Researcher: The target is a bacterial thioredoxin-like fold domain-containing protein.

Target sequence: MLKQITLAASMVLAGAQMALAEMQLVMVEQPGCAYCAAWNDEIAPAYPNTAEGRFAPLVRADLHIGPPKGVEYARRVNFTPTFILIDNGAEVARIEGYPGEDFFWPIFAKLLQDHSGFEPVGN

Starting minibinder: SELAERFLDRFLDMLSQQPSDAPDYPDEAESSMKQRLDFLKENGVSDGELEEQYRVFEDFIASR

Structure prediction before any mutation:
Amino acid sequence: MLKQITLAASMVLAGAQMALAEMQLVMVEQPGCAYCAAWNDEIAPAYPNTAEGRFAPLVRADLHIGPPKGVEYARRVNFTPTFILIDNGAEVARIEGYPGEDFFWPIFAKLLQDHSGFEPVGN
Amino acid sequence: SELAERFLDRFLDMLSQQPSDAPDYPDEAESSMKQRLDFLKENGVSDGELEEQYRVFEDFIASR
């Protein structure tokens, strides 16, 4: 009896964490994409440790294979990298191309603010 | 401005490395460029410079 209650409480906490991470950022990439490699070198190592990255965890997709399971793009992807903001499996916005590290973060933060309840840290 | 030039140059360089004859490529590139121009405008880039950057983009698309 008590062991089942403890297990249920753990499952509730896990469910709450999944609900708090309701958005995803899909990075559409392909082999030989130089600006994909630049993003992977410059942004990817820090991404999961940022407020943005915790709010919208990264999911990778291949341009030629298509959307990840359970994800629907609003339109075709014509450029790599393309960053698609997903809310419960549906595209709400995208950034086509990687504009460099100093432009990616403010553009992405604005996109999150415009299309979700994201609140930047310190503001 | 240096901000606008760097921003556009990276976008055009990316497009030059990924040429496409897909029918919706020009429209998607235009949409992406307009998103970039809106961002630059919000960051204080003058309307005159935005018009010049758009002209550079249009010439690039026409030349591909």

Modeller: All structures and binding effects here are computed predictions, not laboratory measurements.

Researcher: Might a binder variant with phenylalanine in place of Met14 and aspartate in place of Glu42 be expected to bind more poorly?

Modeller: No; it is predicted to bind far better, and becomes the parent sequence. In the first helix, Phe14 keeps methionine's contacts with target Tyr35, Phe79 and Gly97 and adds Glu96. In the second, the shorter Asp42 loses a salt bridge to target Lys110. Elsewhere, binder Arg10 gains bonds to target Pro99 and Asp102, while binder Gln18 and Asp24 each lose a hydrogen bond. A ring plausibly suits the aromatic neighbours of position 14, though neither substitution is tested alone.

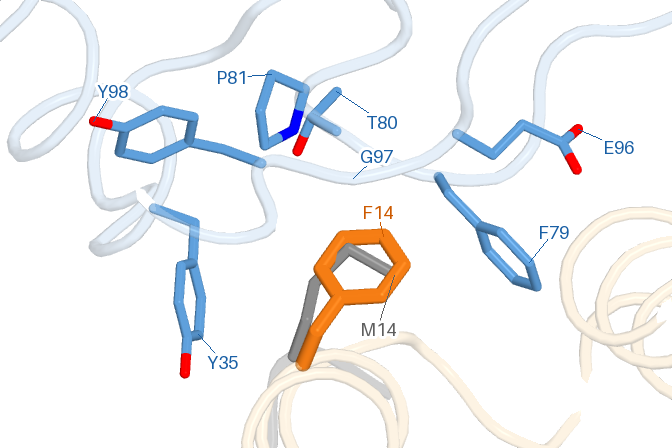
Phenylalanine (orange) in place of Met14 (gray), with target residues in blue, including Tyr35, Phe79 and Glu96. Here and below, any dashes link polar atoms that lie close in one sampled model; some don't hold up in repeat predictions, and the text doesn't count them.

Researcher: Tighter or looser binding with lysine in place of Arg10?

Modeller: Neither, really, in the prediction, so the parent sequence stays. Arginine hydrogen-bonds to the backbone of target Pro99, pairs with Asp102 and touches Phe103. Lysine instead lies against target Tyr35, Pro99 and Gly100, which may compensate.

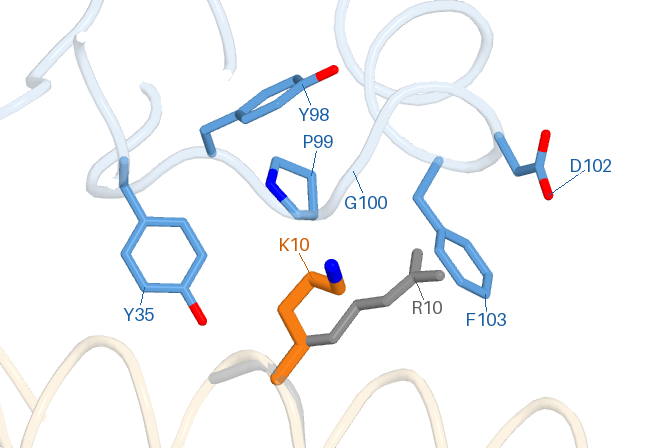
Lysine in place of Arg10, near target Tyr35, Pro99 and Asp102.

Researcher: Give me a call on leucine in place of both Arg10 and Ala29: keep, cut, or indifferent?

Modeller: Cut; predicted binding worsens greatly. Leu10 still touches target Phe103 but cannot make arginine's polar bonds. Leu29 sits more fully against target Phe79, yet binder Asp24 and Glu28 lose salt bridges to target Arg76 and Arg94. The added grease seems a poor trade for those charge pairs.

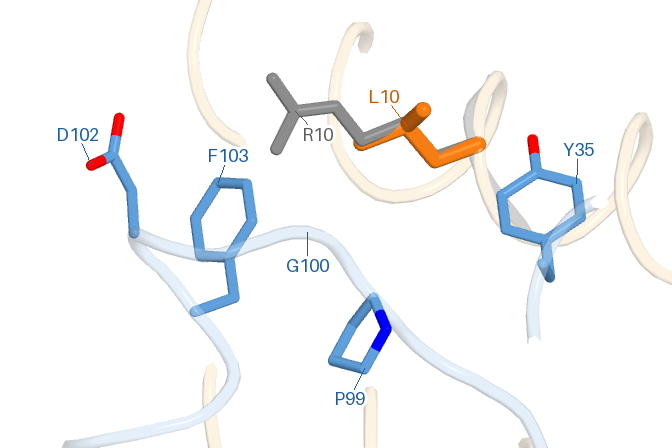
Leucine in place of Arg10, near target Pro99, Asp102 and Phe103.

Researcher: Verdict on serine in place of Asp13 with threonine in place of Ser32?

Modeller: Detrimental to modelled binding. Ser13 loses aspartate's hydrogen bond to target Tyr35, while Thr32 gains one to target Glu96, which serine only grazes. The loss may outweigh the gain, or the branched threonine may carry its own cost.

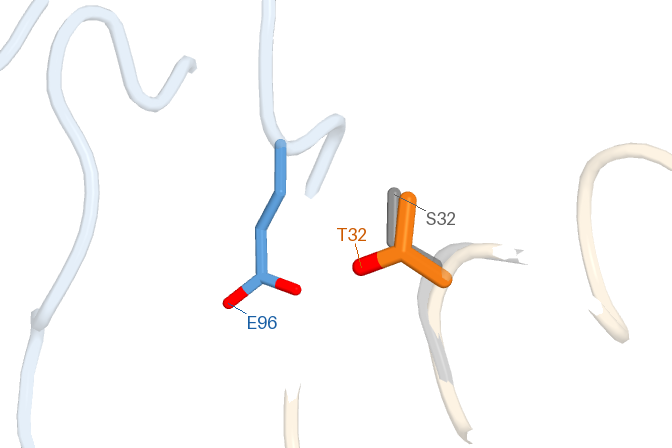
Threonine in place of Ser32, beside target Glu96.

Researcher: What's the binding outcome of alanine in place of Asp24 and glutamate in place of Arg36?

Modeller: A large predicted reduction. Ala24 gives up the salt bridge to target Arg76, and Glu36 the hydrogen bond to the backbone of target Glu96. Binder Arg10 also loses its pairing with target Asp102. An acid near target Glu96 may add repulsion.

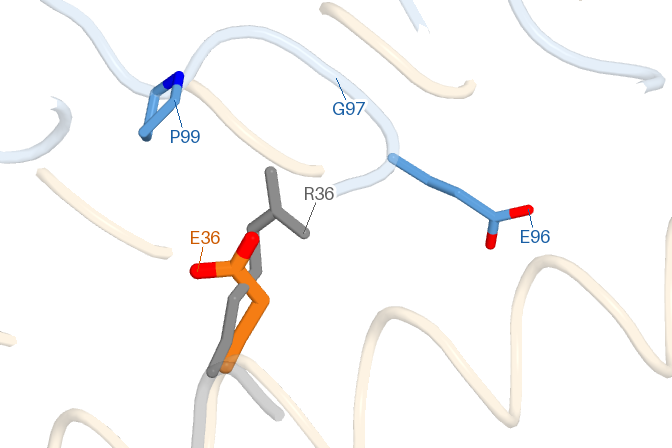
Glutamate in place of Arg36, with target Glu96, Gly97 and Pro99.

Researcher: Might leucine in place of Phe14 and tyrosine in place of Ser31 weaken binding?

Modeller: Yes, far poorer binding is expected. The variant has no reliable placement on the target, so its contacts are unknown. In the parent sequence, Phe14 nestles against target Tyr35 and Phe79 while Ser31 merely brushes target Arg75. That makes the lost ring the likelier cause, without clearing tyrosine.

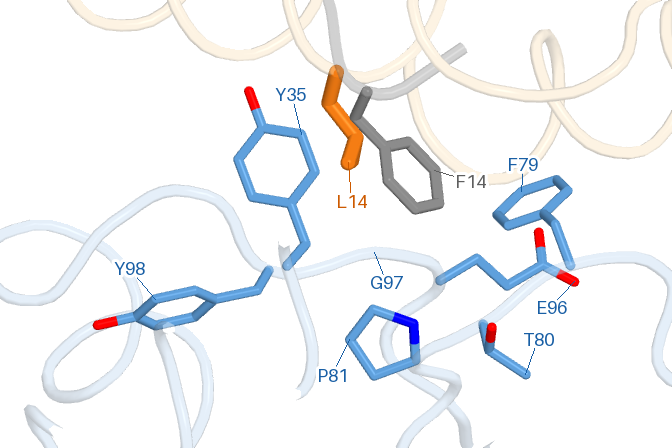
Leucine in place of Phe14, with target Tyr35, Phe79 and Gly97.

Researcher: Tighter or looser with histidine in place of Phe14 and leucine in place of Ala22?

Modeller: Much looser, as modelled. His14 gains a hydrogen bond to the backbone of target Thr80 but loses Glu96. In the binder's loop, Leu22 keeps target Asn78 and adds Phe79, while binder Arg10 loses its salt bridge. Perhaps a smaller, polar ring suits the aromatic patch less well, though leucine could share the blame.

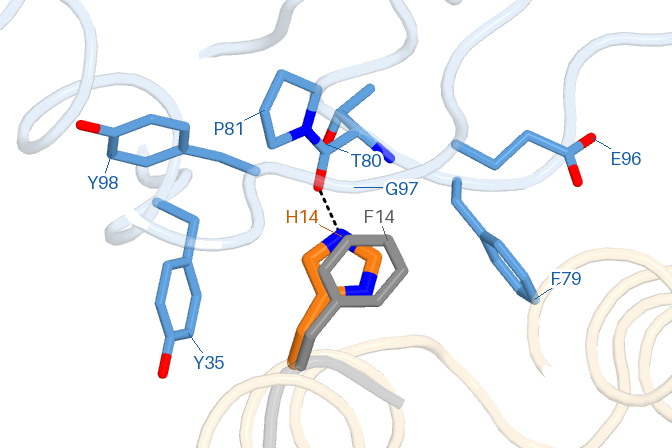
Histidine in place of Phe14, near target Tyr35, Phe79 and Thr80.

Researcher: Keep, cut, or indifferent on asparagine in place of Gln18 with glycine in place of Ser32?

Modeller: Cut; computed binding worsens sharply, and no dependable complex emerges. From the loop, Gln18 reaches target Phe79 and hydrogen-bonds to the Thr80 backbone. Asparagine may fall short, and glycine may destabilise the binder's second helix.

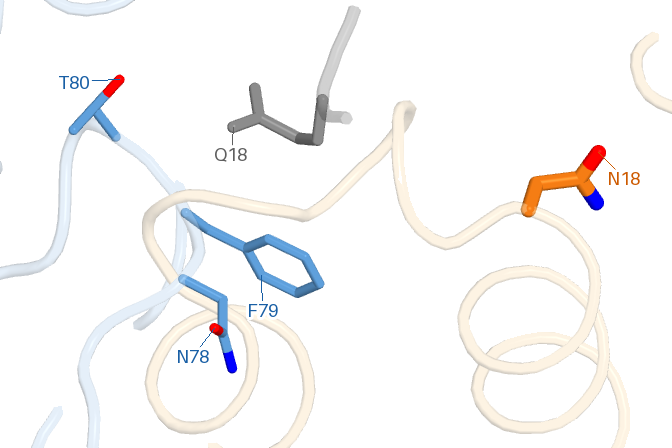
Asparagine in place of Gln18, overlaid on the parent sequence's pose, with target Asn78, Phe79 and Thr80.

Researcher: Verdict on leucine in place of Ser31?

Modeller: Beneficial in the prediction, and this becomes the parent sequence. Both residues only skim target Arg75, so local contacts don't explain it, although binder Arg10 gains contact with target Tyr35. Leucine's greater preference for helices might steady the second helix.

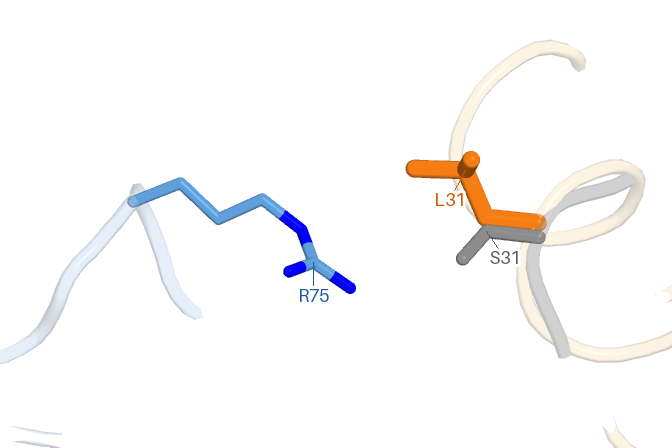
Leucine in place of Ser31, beside target Arg75.

Researcher: What's the outcome of valine in place of Phe14 and leucine in place of Gln18?

Modeller: A large reduction in expected binding, with no trustworthy bound arrangement. Valine probably cannot span target Tyr35 and Phe79 as the ring does, and leucine lacks glutamine's amide for hydrogen bonding near target Thr80. Either could be responsible.

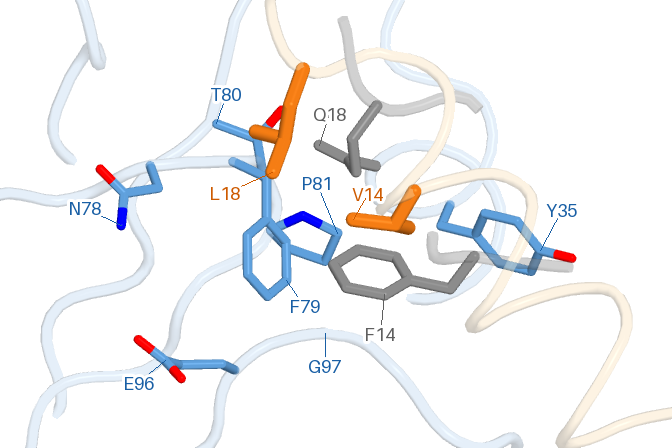
Valine in place of Phe14 and leucine in place of Gln18, with target Tyr35, Phe79 and Thr80.

Researcher: Might the variant with isoleucine in place of Gln17 and asparagine in place of Ser32 bind more poorly?

Modeller: Yes, much poorer binding is expected, and its position on the target is uncertain. Gln17 rests on target Tyr35, and Ser32 lies at the edge of target Glu96. Branching at the first site or extra bulk at the second might disturb the fit.

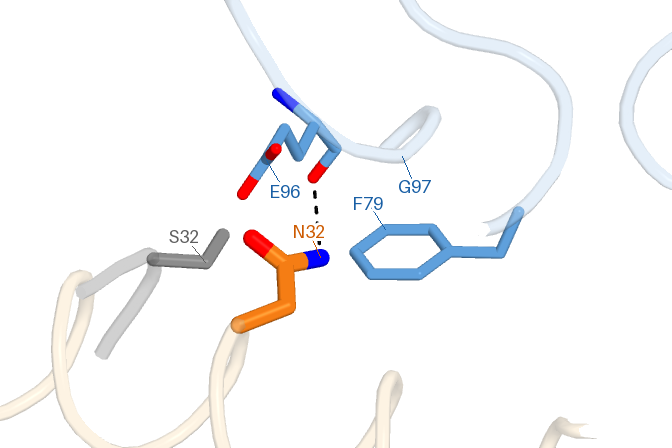
Asparagine in place of Ser32, with target Phe79, Glu96 and Gly97.

Researcher: Tighter or looser with leucine in place of Phe7 and alanine in place of Arg36?

Modeller: Neither, really; predicted binding is similar and the parent sequence stands. Leu7 keeps target Phe103 but loses Pro99 and Ile107, and Ala36 drops the hydrogen bond to target Glu96. Those contacts appear dispensable, at least in this combination.

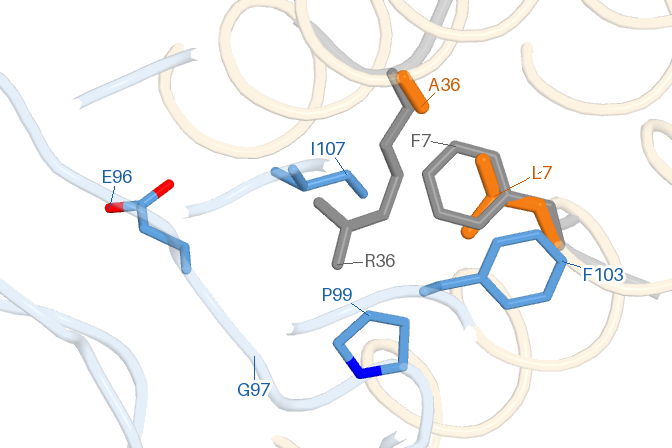
Leucine in place of Phe7 and alanine in place of Arg36, with target Glu96, Phe103 and Ile107.

Researcher: Your call on glutamine in place of Phe7 and aspartate in place of Arg36: keep, cut, or indifferent?

Modeller: Cut; modelled binding worsens greatly. Gln7 keeps only target Phe103, and Asp36 leaves target Glu96 and scarcely reaches Ile107. The previous variant tolerates similar losses, so chemistry is the likelier explanation: a polar amide on a hydrophobic patch, an acid near target Glu96, or both.

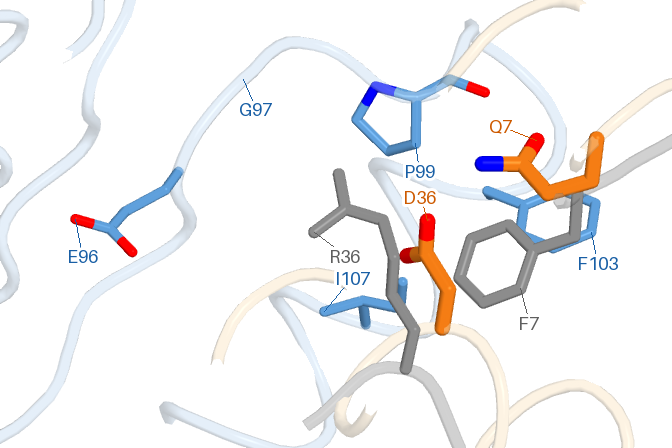
Glutamine in place of Phe7 and aspartate in place of Arg36, with target Glu96, Phe103 and Ile107.

Researcher: Verdict on glutamate in place of Phe14?

Modeller: Strongly detrimental to predicted binding, leaving no credible docked structure. This time position 14 alone is responsible. Glutamate removes the ring from target Tyr35 and Phe79, and would presumably bury a negative charge beside target Glu96.

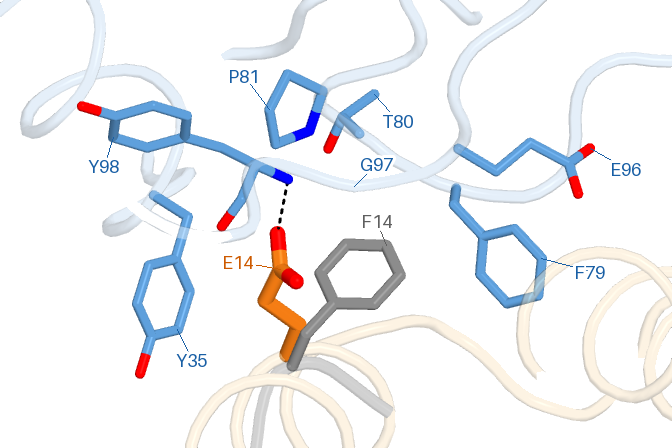
Glutamate in place of Phe14, with target Tyr35, Phe79 and Glu96.

Researcher: What's the binding outcome of methionine in place of Leu3 and leucine in place of Phe7?

Modeller: A predicted improvement, and both enter the parent sequence. Met3 touches target Phe103 as leucine does, while Leu7 again keeps Phe103 and sheds Pro99 and Ile107. Binder Arg10 shifts its packing from target Tyr35 and Pro99 to Phe103. Flexible chains may fit around that ring better, though the contacts don't settle why.

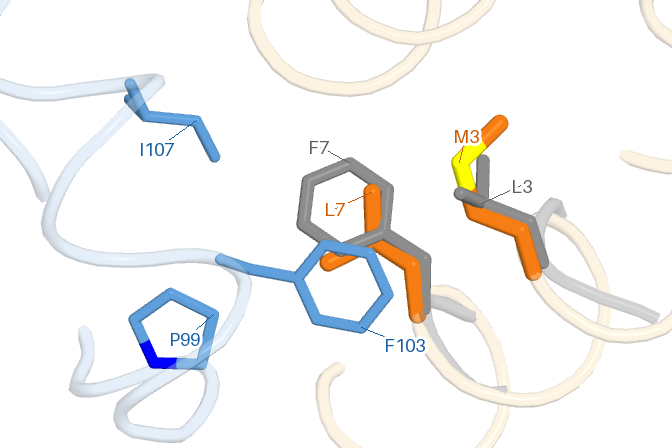
Methionine in place of Leu3 and leucine in place of Phe7, with target Pro99, Phe103 and Ile107.

Researcher: Might phenylalanine in place of Asp13 and methionine in place of Phe39 give poorer binding?

Modeller: Yes, far poorer binding is expected. Phe13 loses the hydrogen bond to target Tyr35. Phe39 covers target Phe103, Pro106 and Ile107, whereas methionine reaches only Ile107. Binder Glu28 also loses its salt bridge to target Arg94, so the damage may involve both helices.

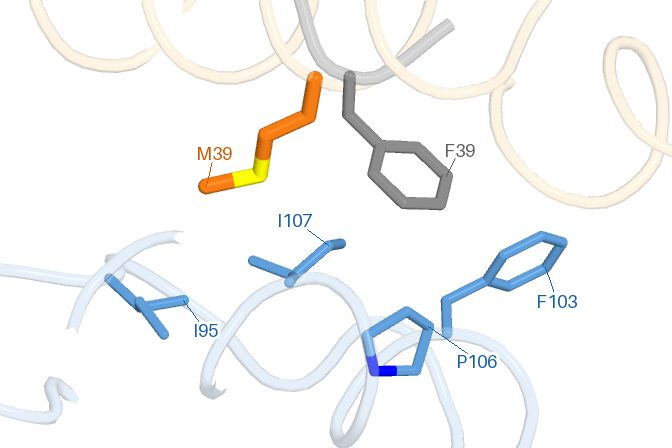
Methionine in place of Phe39, with target Phe103, Pro106 and Ile107.

Researcher: Tighter or looser with arginine in place of Ser32?

Modeller: Far looser by prediction, with no convincing binding mode. In the current parent sequence, Ser32 hydrogen-bonds to target Glu96. Arginine would complement that charge, but is probably too large for the space and may be repelled by target Arg75 and Arg94.

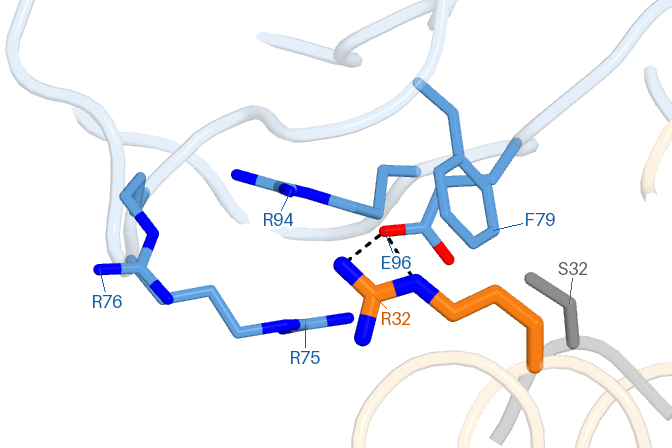
Arginine in place of Ser32, with target Arg75, Arg94 and Glu96.

Researcher: Which design comes out best?

Modeller: The one carrying Met3, Leu7, Phe14, Leu31 and Asp42. It is predicted to bind far better than the start, with a confidently modelled interface.

Its sequence: SEMAERLLDRFLDFLSQQPSDAPDYPDEAELSMKQRLDFLKDNGVSDGELEEQYRVFEDFIASR

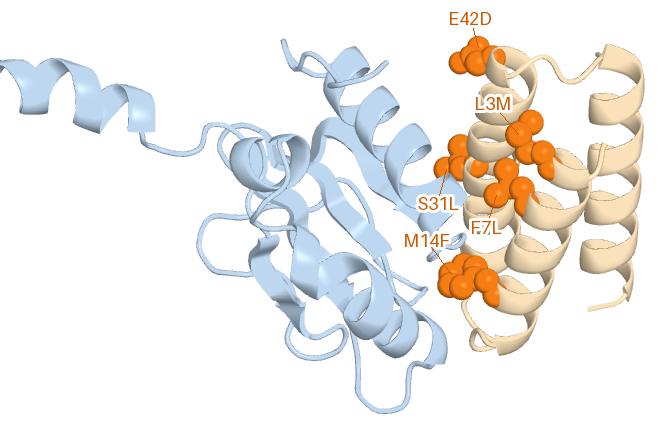
The final complex, with the target pale blue, the binder pale orange and side chains differing from the start as orange spheres.

Researcher: What does this target want from a binder?

Modeller: The predictions favor covering two hydrophobic patches. Target Tyr35 and Phe79 take phenylalanine at binder position 14; every variant replacing it fares far worse, although only glutamate is tested alone. Target Phe103 and its neighbours take nonpolar side chains, best as binder Met3, Leu7 and Phe39.

Around these, the favored binder has a long positive side chain at 10, Asp13 bonding to target Tyr35, Gln18 reaching the backbone of target Thr80, and acids at 24 and 28 facing the target's arginines. Much of that rests on contacts and paired substitutions, so individual contributions are uncertain. Leucine at binder position 31 helps despite little contact, and position 32 does best as a small serine.

The predictions argue against arginine at binder position 32, smaller or polar residues at 14 and, more tentatively, acids at 36 or a polar residue at 7.